A nanobody against aspartate 1-decarboxylase

The surface that this nanobody covers on bacterial aspartate 1-decarboxylase is assembled from distant parts of the chain. A helix from near the N-terminus lies beside a stretch of helix, loops and strands from near the C-terminus, and together they present a mixture of nonpolar and charged side chains. Every structure and outcome here is computational, predicted rather than measured.

Target sequence: MQRTLLGGKIHRATVTQADLHYVGSITIDKVLMDAADLVEGEQVQVVDIDNGARLVTYVIEGPAGSGVIGINGAAARLISVGDLVIIMSFRQVEESERASWAPRVAHVNERNELVAIGADPSEPVPGADDQVSSKVLVH

Starting nanobody: QVQLQESGGGLVQAGGSLRLSCVASGRIEDNDFMVWFRQAPGKERKFVAAIFNGTTIYAESVKGRFTISRDNAKNTVHLQMNSLKPEDTAVYYCHSLIRSEKETYWGKGTQVTVSS

This is the structural model for those sequences.
């Protein structure tokens, strides 16, 4: 028996371009794709935090380190440059592997630069306030 | 509980090289995501390089000059830094997602200073 579980997530990325004239897709900085375990052509869900729009599309590889998050095609009528989005992929995971399954969550700043990797999709975005600590969080 | 300890920082002249190491107190495996970040004084922390499952990722500003590698037998990740520039001056932090722990960890950082 398989379950559909979160695979990768890019959390609160800023849309940098939106173009109605391109084929429907989302262009994503290659660094962020790799951090969130995404490959070109992969199906993702995109949620716009600013307006609640949700869509399903596929990923096109963007230049590494560019910070690009490009909304292509008809989705550009729903998602504007400057909006915050959540980009998620899902994996079919065998029940026998479920207990050891962990998603990869890419946390980014306002320029879509990677600032941390997380394994808990429910955690808040780690801020600069954690930058100098190797704290033990368990008590 | 995994602790990460960076070493290998120091003062170096522009054009020089340094090799940073990050030693984990627990076992690291190929599917663990190991990352270097850096933070210059008064600036926000920025991504430098990452390695997982043989795949390496680099920030554009260091591509071609820095090389990330890992030695899982020693629970160590390295950052070879060549052709250093004054703008590489920062505290360098090791960061990891350890899948067996389902946890993320940060090291305390090591200072790299590149003089002109």
């Amino acid at each position: 028996m398989q379950r559909t579980l979160l695979g990768g997530k890019i959390h609160r990325a800023t849309v940098t371009q939106a173009d109605l004239h391109y084929v429907g897709s989302i262009t994503i900085d290659k660094v962020l794709m790799d951090a969130a375990d995404l490959v070109e052509g992969e199906q993702v869900q995109v949620v716009d935090i600013d307006n609640g729009a949700r869509l399903v599309t596929y990923v096109i590889e963007g230049p590494a380190g560019s910070g690009v998050i490009g909304i292509n095609g008809a989705a550009a009528r729903l998602i504007s440059v400057g909006d915050l989005v959540i980009i998620m992929s899902f994996r079919q995971v065998e029940e026998s592997e479920r207990a050891s399954w962990a998603p990869r969550v890419a946390h980014v700043n306002e320029r879509n630069e990677l600032v941390a990797i997380g394994a808990d999709p429910s955690e808040p975005v780690p801020g600069a306030d954690d930058q100098v600590s190797s704290k033990v969080l368990v008590h | 509980q995994v602790q990460l300890q960076e070493s290998g920082g120091g003062l170096v002249q522009a054009g020089g090289s340094l090799r940073l190491s990050c030693v984990a107190s627990g076992r690291i495996e190929d599917n663990d995501f190991m990352v270097w970040f850096r933070q210059a004084p008064g600036k926000e922390r920025k991504f430098v390089a990452a390695i997982f499952n043989g795949t390496t990722i680099y920030a554009e500003s260091v591509k071609g000059r820095f090389t990330i590698s890992r030695d899982n037998a020693k629970n160590t990740v390295h950052l070879q830094m060549n052709s250093l520039k004054p703008e590489d001056t920062a505290v360098y932090y090791c960061h990891s997602l350890i899948r067996s722990e389902k946890e993320t960890y940060w090291g305390k950082g090591t200072q790299v200073t590149v003089s002109s």

Residues are numbered sequentially along each chain, without an antibody numbering scheme.

In the starting model, the binder's framework residues F37 and F47 together cover target V31 and L114 to A116, while binder E44 and K46 form salt bridges with target R111 and E113, respectively. The binding loops CDR1 and CDR2 reach target D34, A35 and R104, and CDR3 runs past target A99 to R104 and I117 to A119. Each trial mutates the running best, initially this design, and is judged against it.

Trial 1 makes F52->Y + H95->L. In CDR2, F52 rests against target D34 and R104, and in CDR3, H95 hydrogen-bonds to the backbone of target I117. The pair is disfavored by the calculation. No reliable pose emerges, so new contacts cannot be assigned. Leucine cannot make the histidine's hydrogen bond, which is a plausible cost, but the added tyrosine hydroxyl may also contribute.

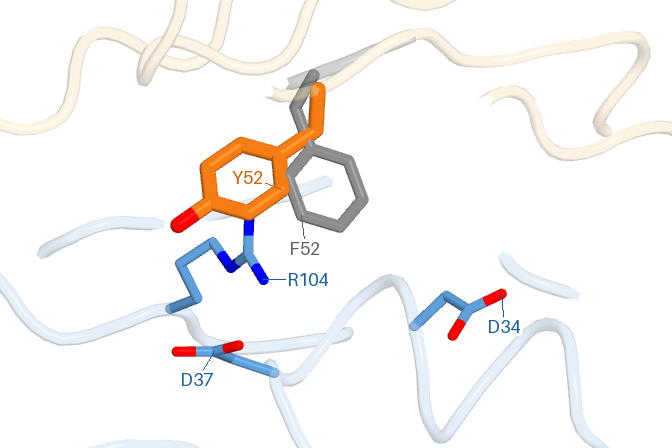
F52->Y laid onto the earlier design's pose near target D34, D37 and R104, with the old side chain gray, the new one orange and target residues blue. Each close-up shows one of several predicted models, with close polar atoms joined by dashes; a bond that most other predictions lack is treated as absent in the text.

Trial 2 combines F52->I + I57->V in CDR2, where F52 meets target D34 and R104 and I57 meets target V31 and D34. The calculation is essentially indifferent, and the starting design stays. V57 keeps both partners, I52 only grazes target R104, and binder W106 gains contact with target A116. Smaller nonpolar side chains appear to be tolerated here.

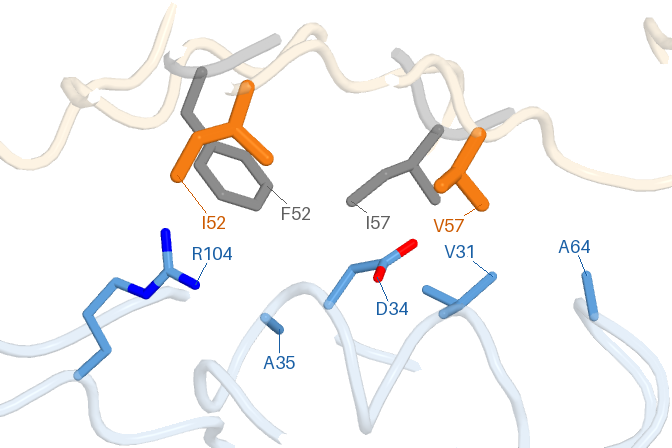
F52->I + I57->V with target V31, D34, A35, A64 and R104.

Trial 3 is the single CDR3 mutation R99->H. The arginine hydrogen-bonds to the backbone of target A102 but lies near the like charge of target R104. The mutation is neither favored nor disfavored and is not kept. H99 brushes target S100 and A102, and relief of repulsion may offset the lost hydrogen bond.

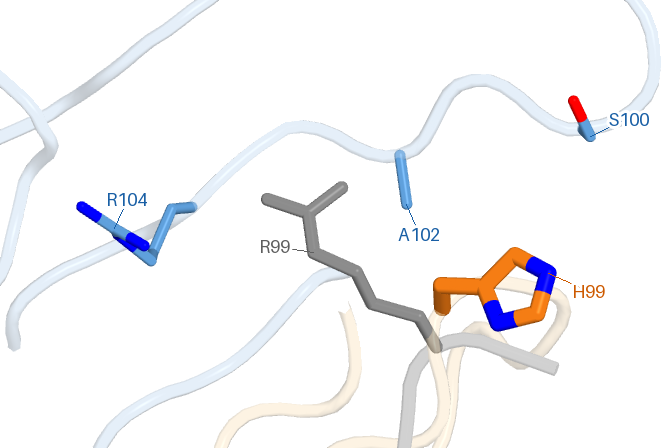
R99->H with target S100, A102 and R104.

Trial 4, R99->D + T104->I, replaces the same arginine along with a CDR3 threonine that lies against target G118. The calculation disfavors this variant and cannot place it with confidence. An aspartate might be expected to attract target R104, but no net benefit appears, and the responsibility of each mutation remains unknown.

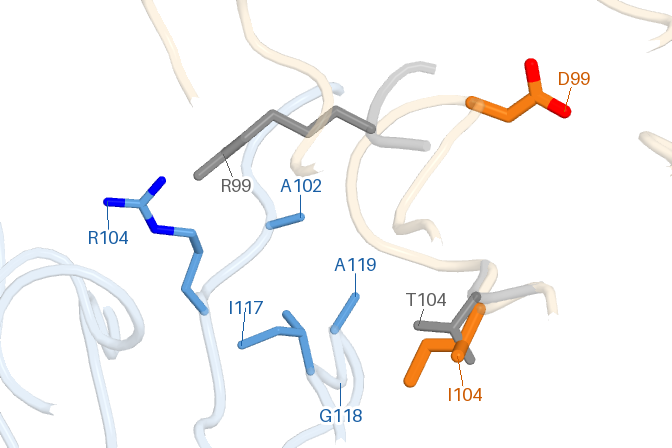
R99->D + T104->I laid onto the earlier design's pose, with target A102, R104, I117, G118 and A119.

Trial 5 introduces T55->K in CDR2, where the threonine only just reaches target D34. The mutation is favored by the calculation and enters the running best. K55 forms a salt bridge with D34, although it also approaches target K30. The long, flexible lysine probably gains more from pairing with the carboxylate on this helix than it loses to the neighboring positive charge.

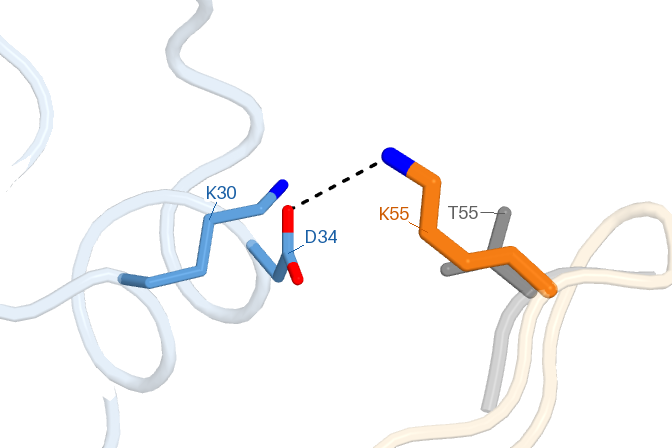
T55->K with target K30 and D34.

Trial 6 makes K55->S + R99->N. K55 holds the salt bridge to target D34, while R99 now only skims target S100 and W101. This pair is disfavored. S55 has no persistent partner, N99 lightly touches target S100 and A102, and contacts disappear between binder F33 and target A35 and between binder F37 and target L114. The missing salt bridge is a possible cause, though its effect cannot be separated from that of replacing R99.

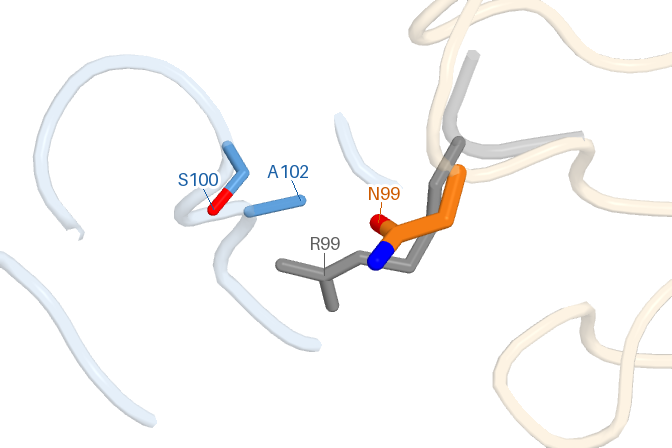
R99->N near target S100 and A102, with the old binder laid onto the new pose.

Trial 7 exchanges aromatic rings for aliphatic side chains through F33->M + F52->I. In CDR1, F33 lies against target A35, R104 and I117, and F52 also leans on target R104. The calculation favors the pair, and both join K55 in the running best. M33 retains target A35 and I117, I52 retains target R104, and binder I57 loses contact with target V31. No new contact explains the gain. Since I52 is also present in the neutral trial 2, the flexible methionine may be what fits better, but neither mutation is tested alone.

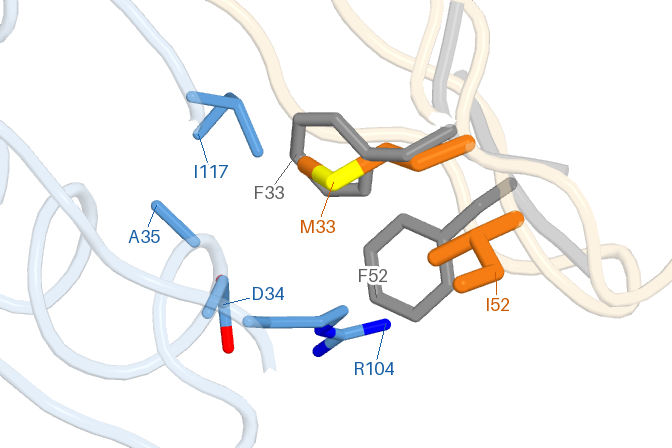
F33->M + F52->I with target D34, A35, R104 and I117.

Trial 8 alters CDR3 with L97->W + E103->N. L97 sits against target R104, I117 and A119, whereas E103 has only a glancing contact with target A119. The variant is strongly favored by the calculation and becomes the running best. W97 keeps the leucine's partners, extends over target A102 and P103, and hydrogen-bonds to the backbone of target P103 and G118. Binder N103 remains as peripheral as the glutamate. The contacts point to tryptophan as the likely main contributor, since its broad ring can span both target segments and also carries a hydrogen-bond donor. A benefit from removing the glutamate's charge cannot be excluded.

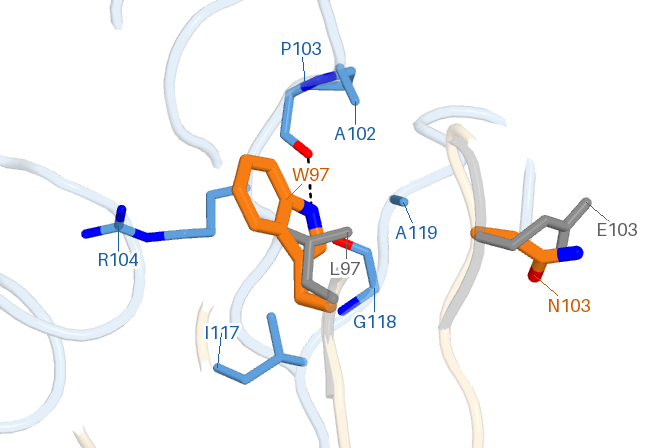
L97->W + E103->N with target A102, P103, R104, I117, G118 and A119.

Trial 9 tests N103->S, at a residue that grazes target A119. The predicted binding is about the same, so N103 stays. Serine makes a similarly faint contact, while binder H95 and T104 pick up target A116 and A119, respectively. This edge position seems to have little preference between these small polar side chains.

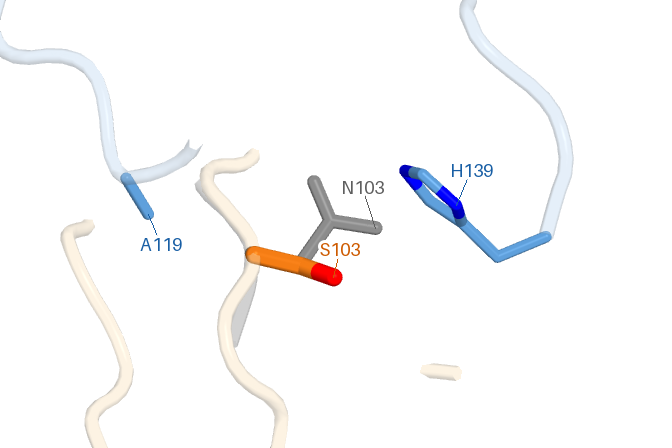
N103->S with target A119 and H139.

Trial 10 pairs Y58->K + R99->N. Both original residues lie at the margin, Y58 of CDR2 brushing target V31 and R99 brushing target S100, W101 and A102. The calculation strongly disfavors the result. K58 finds no lasting contact, and N99 just reaches target R104. Binder I52 loses its packing against target R104, and K55 and I57 lose theirs against target D34. Binder M33 gains target D34 and A35, and binder T104 bonds to the backbone of target I117. These indirect changes suggest that one or both original residues help position the loops.

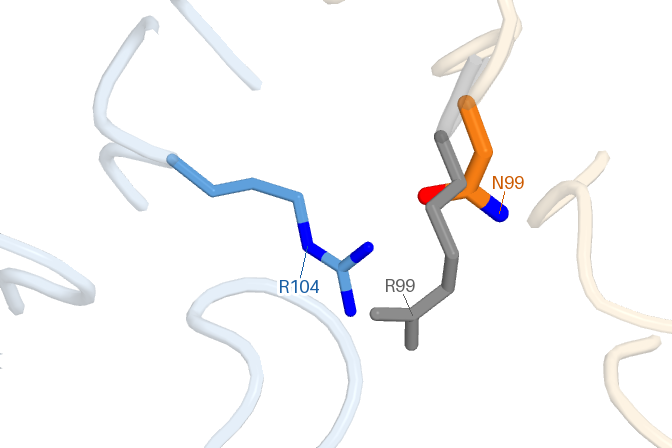
R99->N near target R104, with the old binder laid onto the new pose.

Trial 11 places nonpolar side chains in CDR3 with R99->F + N103->I. R99 lightly contacts target S100 to A102, as N103 does target A119. The combination is strongly disfavored, and no dependable model of the complex results. Hydrophobic groups may be poorly suited to these marginal sites, but there are no contacts to confirm that reading.

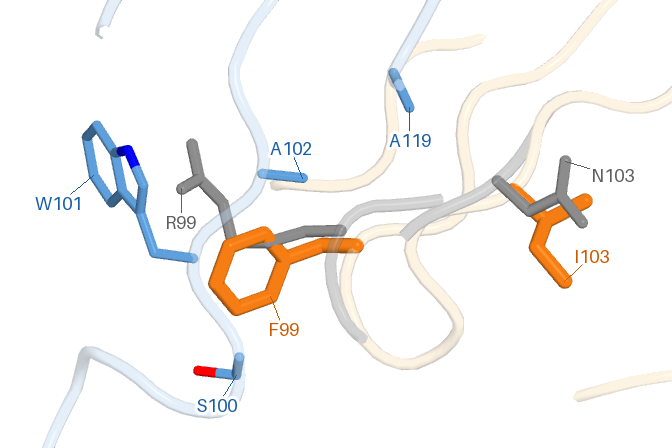
R99->F + N103->I laid onto the earlier design's pose, with target S100, W101, A102 and A119.

Trial 12 makes M33->P + I52->R. In the running best both residues rest on target R104, and M33 also meets target I117. This variant is strongly disfavored by the calculation. P33 keeps the methionine's partners, and R52 forms salt bridges with target D34 and D37 while pressing against the like-charged target R104. Binder K55 loses its bridge to D34 and binder F37 leaves target A116, although binder I57 gains target K30. The arginine may compete with K55 for the same carboxylate while adding repulsion, and proline may strain CDR1. New salt bridges evidently need not improve a prediction.

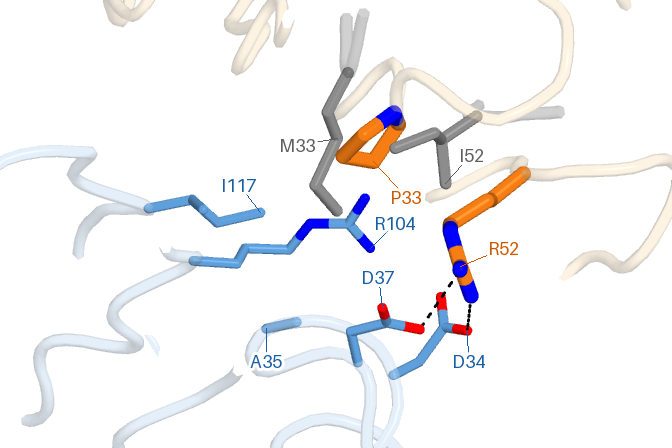
M33->P + I52->R with target D34, A35, D37, R104 and I117.

Trial 13, Y58->L + R99->S, replaces the tyrosine that skims target V31 and the arginine that skims target S100 to A102. The calculation disfavors it by a wide margin. Neither new residue holds a contact, and the pose shifts. Binder I52 moves from target R104 to D34, M33 gains target D34 and A35, and K55 no longer packs against D34 or lies near target K30. The resemblance to trial 10 supports an indirect role for Y58, R99 or both.

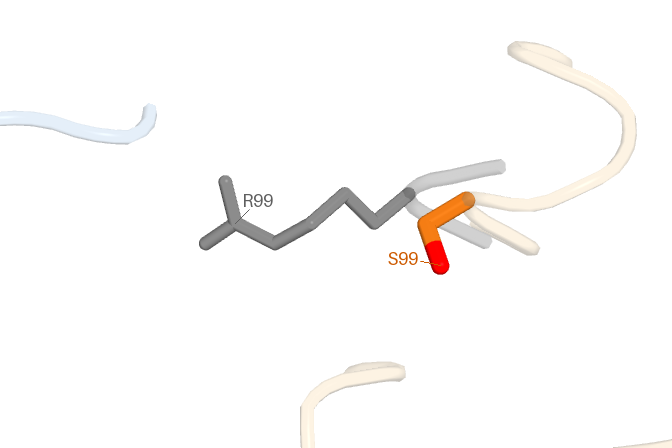
R99->S with the old binder laid onto the new pose and no target residue close enough to draw.

Trial 14 combines V35->L + K55->S. Binder V35, in CDR1, scarcely reaches target I117, and K55 pairs with target D34 close to target K30. The calculation shows no clear preference, and the running best is retained. S55 gives up the lysine's contacts, while L35 settles against target I117. Binder H95 loses its packing on I117, and T104 gains target A119. The larger leucine may compensate for the lost salt bridge, or that bridge may matter less once W97 is present.

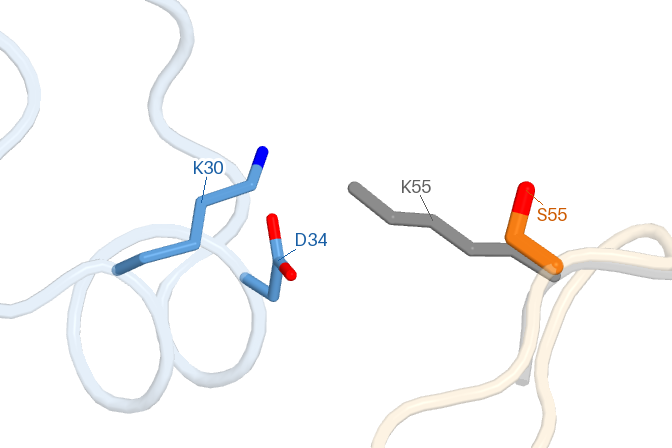
K55->S with target K30 and D34.

Trial 15 introduces M33->V + R99->Q. M33 lies against target R104 and I117, and R99 is loosely associated with target S100 to A102. The pair is heavily disfavored. V33 keeps only I117, and Q99 only grazes target S100. Binder W97, though unchanged, loses its hydrogen bond to target P103 and its packing on target P103 and I117, while gaining packing on target G118. Either mutation could be unseating the tryptophan, which would plausibly explain the size of the loss.

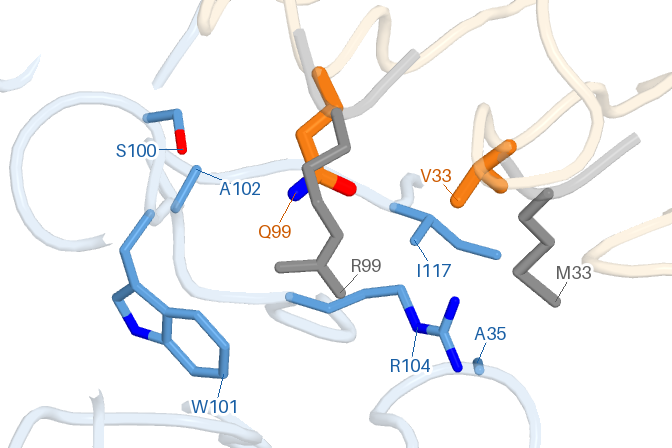
M33->V + R99->Q with target A35, S100, W101, A102, R104 and I117.

Trial 16 makes S100->H in CDR3, where the serine faintly touches the target's own S100. The mutation is neutral in the calculation and is not carried forward. H100 has no consistent partner, which probably explains the indifference, although binder T104 gains contact with target A119.

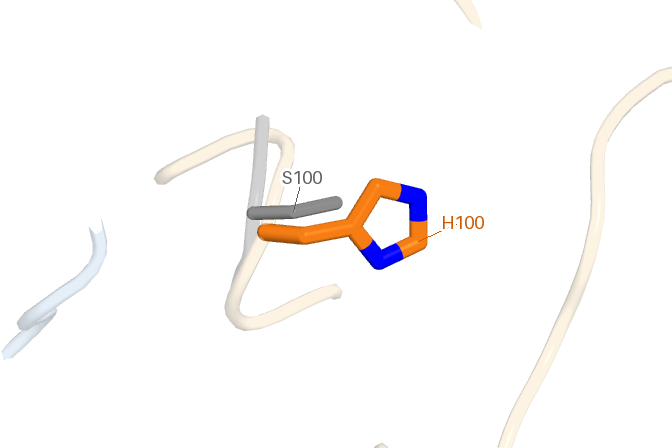
Binder S100->H, with no target residue close enough to draw.

The best design overall is that of trial 8, which carries F33->M + F52->I + T55->K + L97->W + E103->N. The calculation strongly favors it over the starting nanobody and models its interface with confidence.

Final nanobody: QVQLQESGGGLVQAGGSLRLSCVASGRIEDNDMMVWFRQAPGKERKFVAAIINGKTIYAESVKGRFTISRDNAKNTVHLQMNSLKPEDTAVYYCHSWIRSEKNTYWGKGTQVTVSS

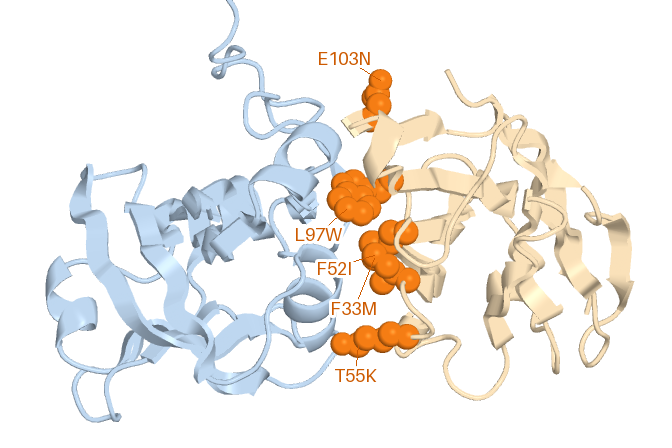
The whole final complex, with the target pale blue, the binder pale orange and the side chains that differ from the start as orange spheres.

On this surface, the predictions favor a binder that joins nonpolar packing to hydrogen bonds with the target's backbone. The clearest example is tryptophan at binder position 97, spanning target A102 to R104 and I117 to A119. Binder H95, K102 and R45 bond to the backbone of target I117, A99 and V115, respectively. The framework aromatics F37, F47 and W106 cover target V31 and L114 to A116, and binder E44 and K46 complement target R111 and E113, although these framework residues are untested by mutation. Beside target R104, the favored combination is methionine at binder position 33 with isoleucine at 52. Target D34 is suited by a lysine at binder position 55, though serine is tolerated there when accompanied by leucine at 35.

The predictions advise against proline at binder position 33 together with arginine at 52, and against tyrosine at 52 together with leucine at 95. They also favor leaving binder Y58 and R99 in place. Histidine at 99 is neutral in the starting design, but every paired mutation involving either position is disfavored, so a faint contact with the target is insufficient reason to treat a residue as free to change.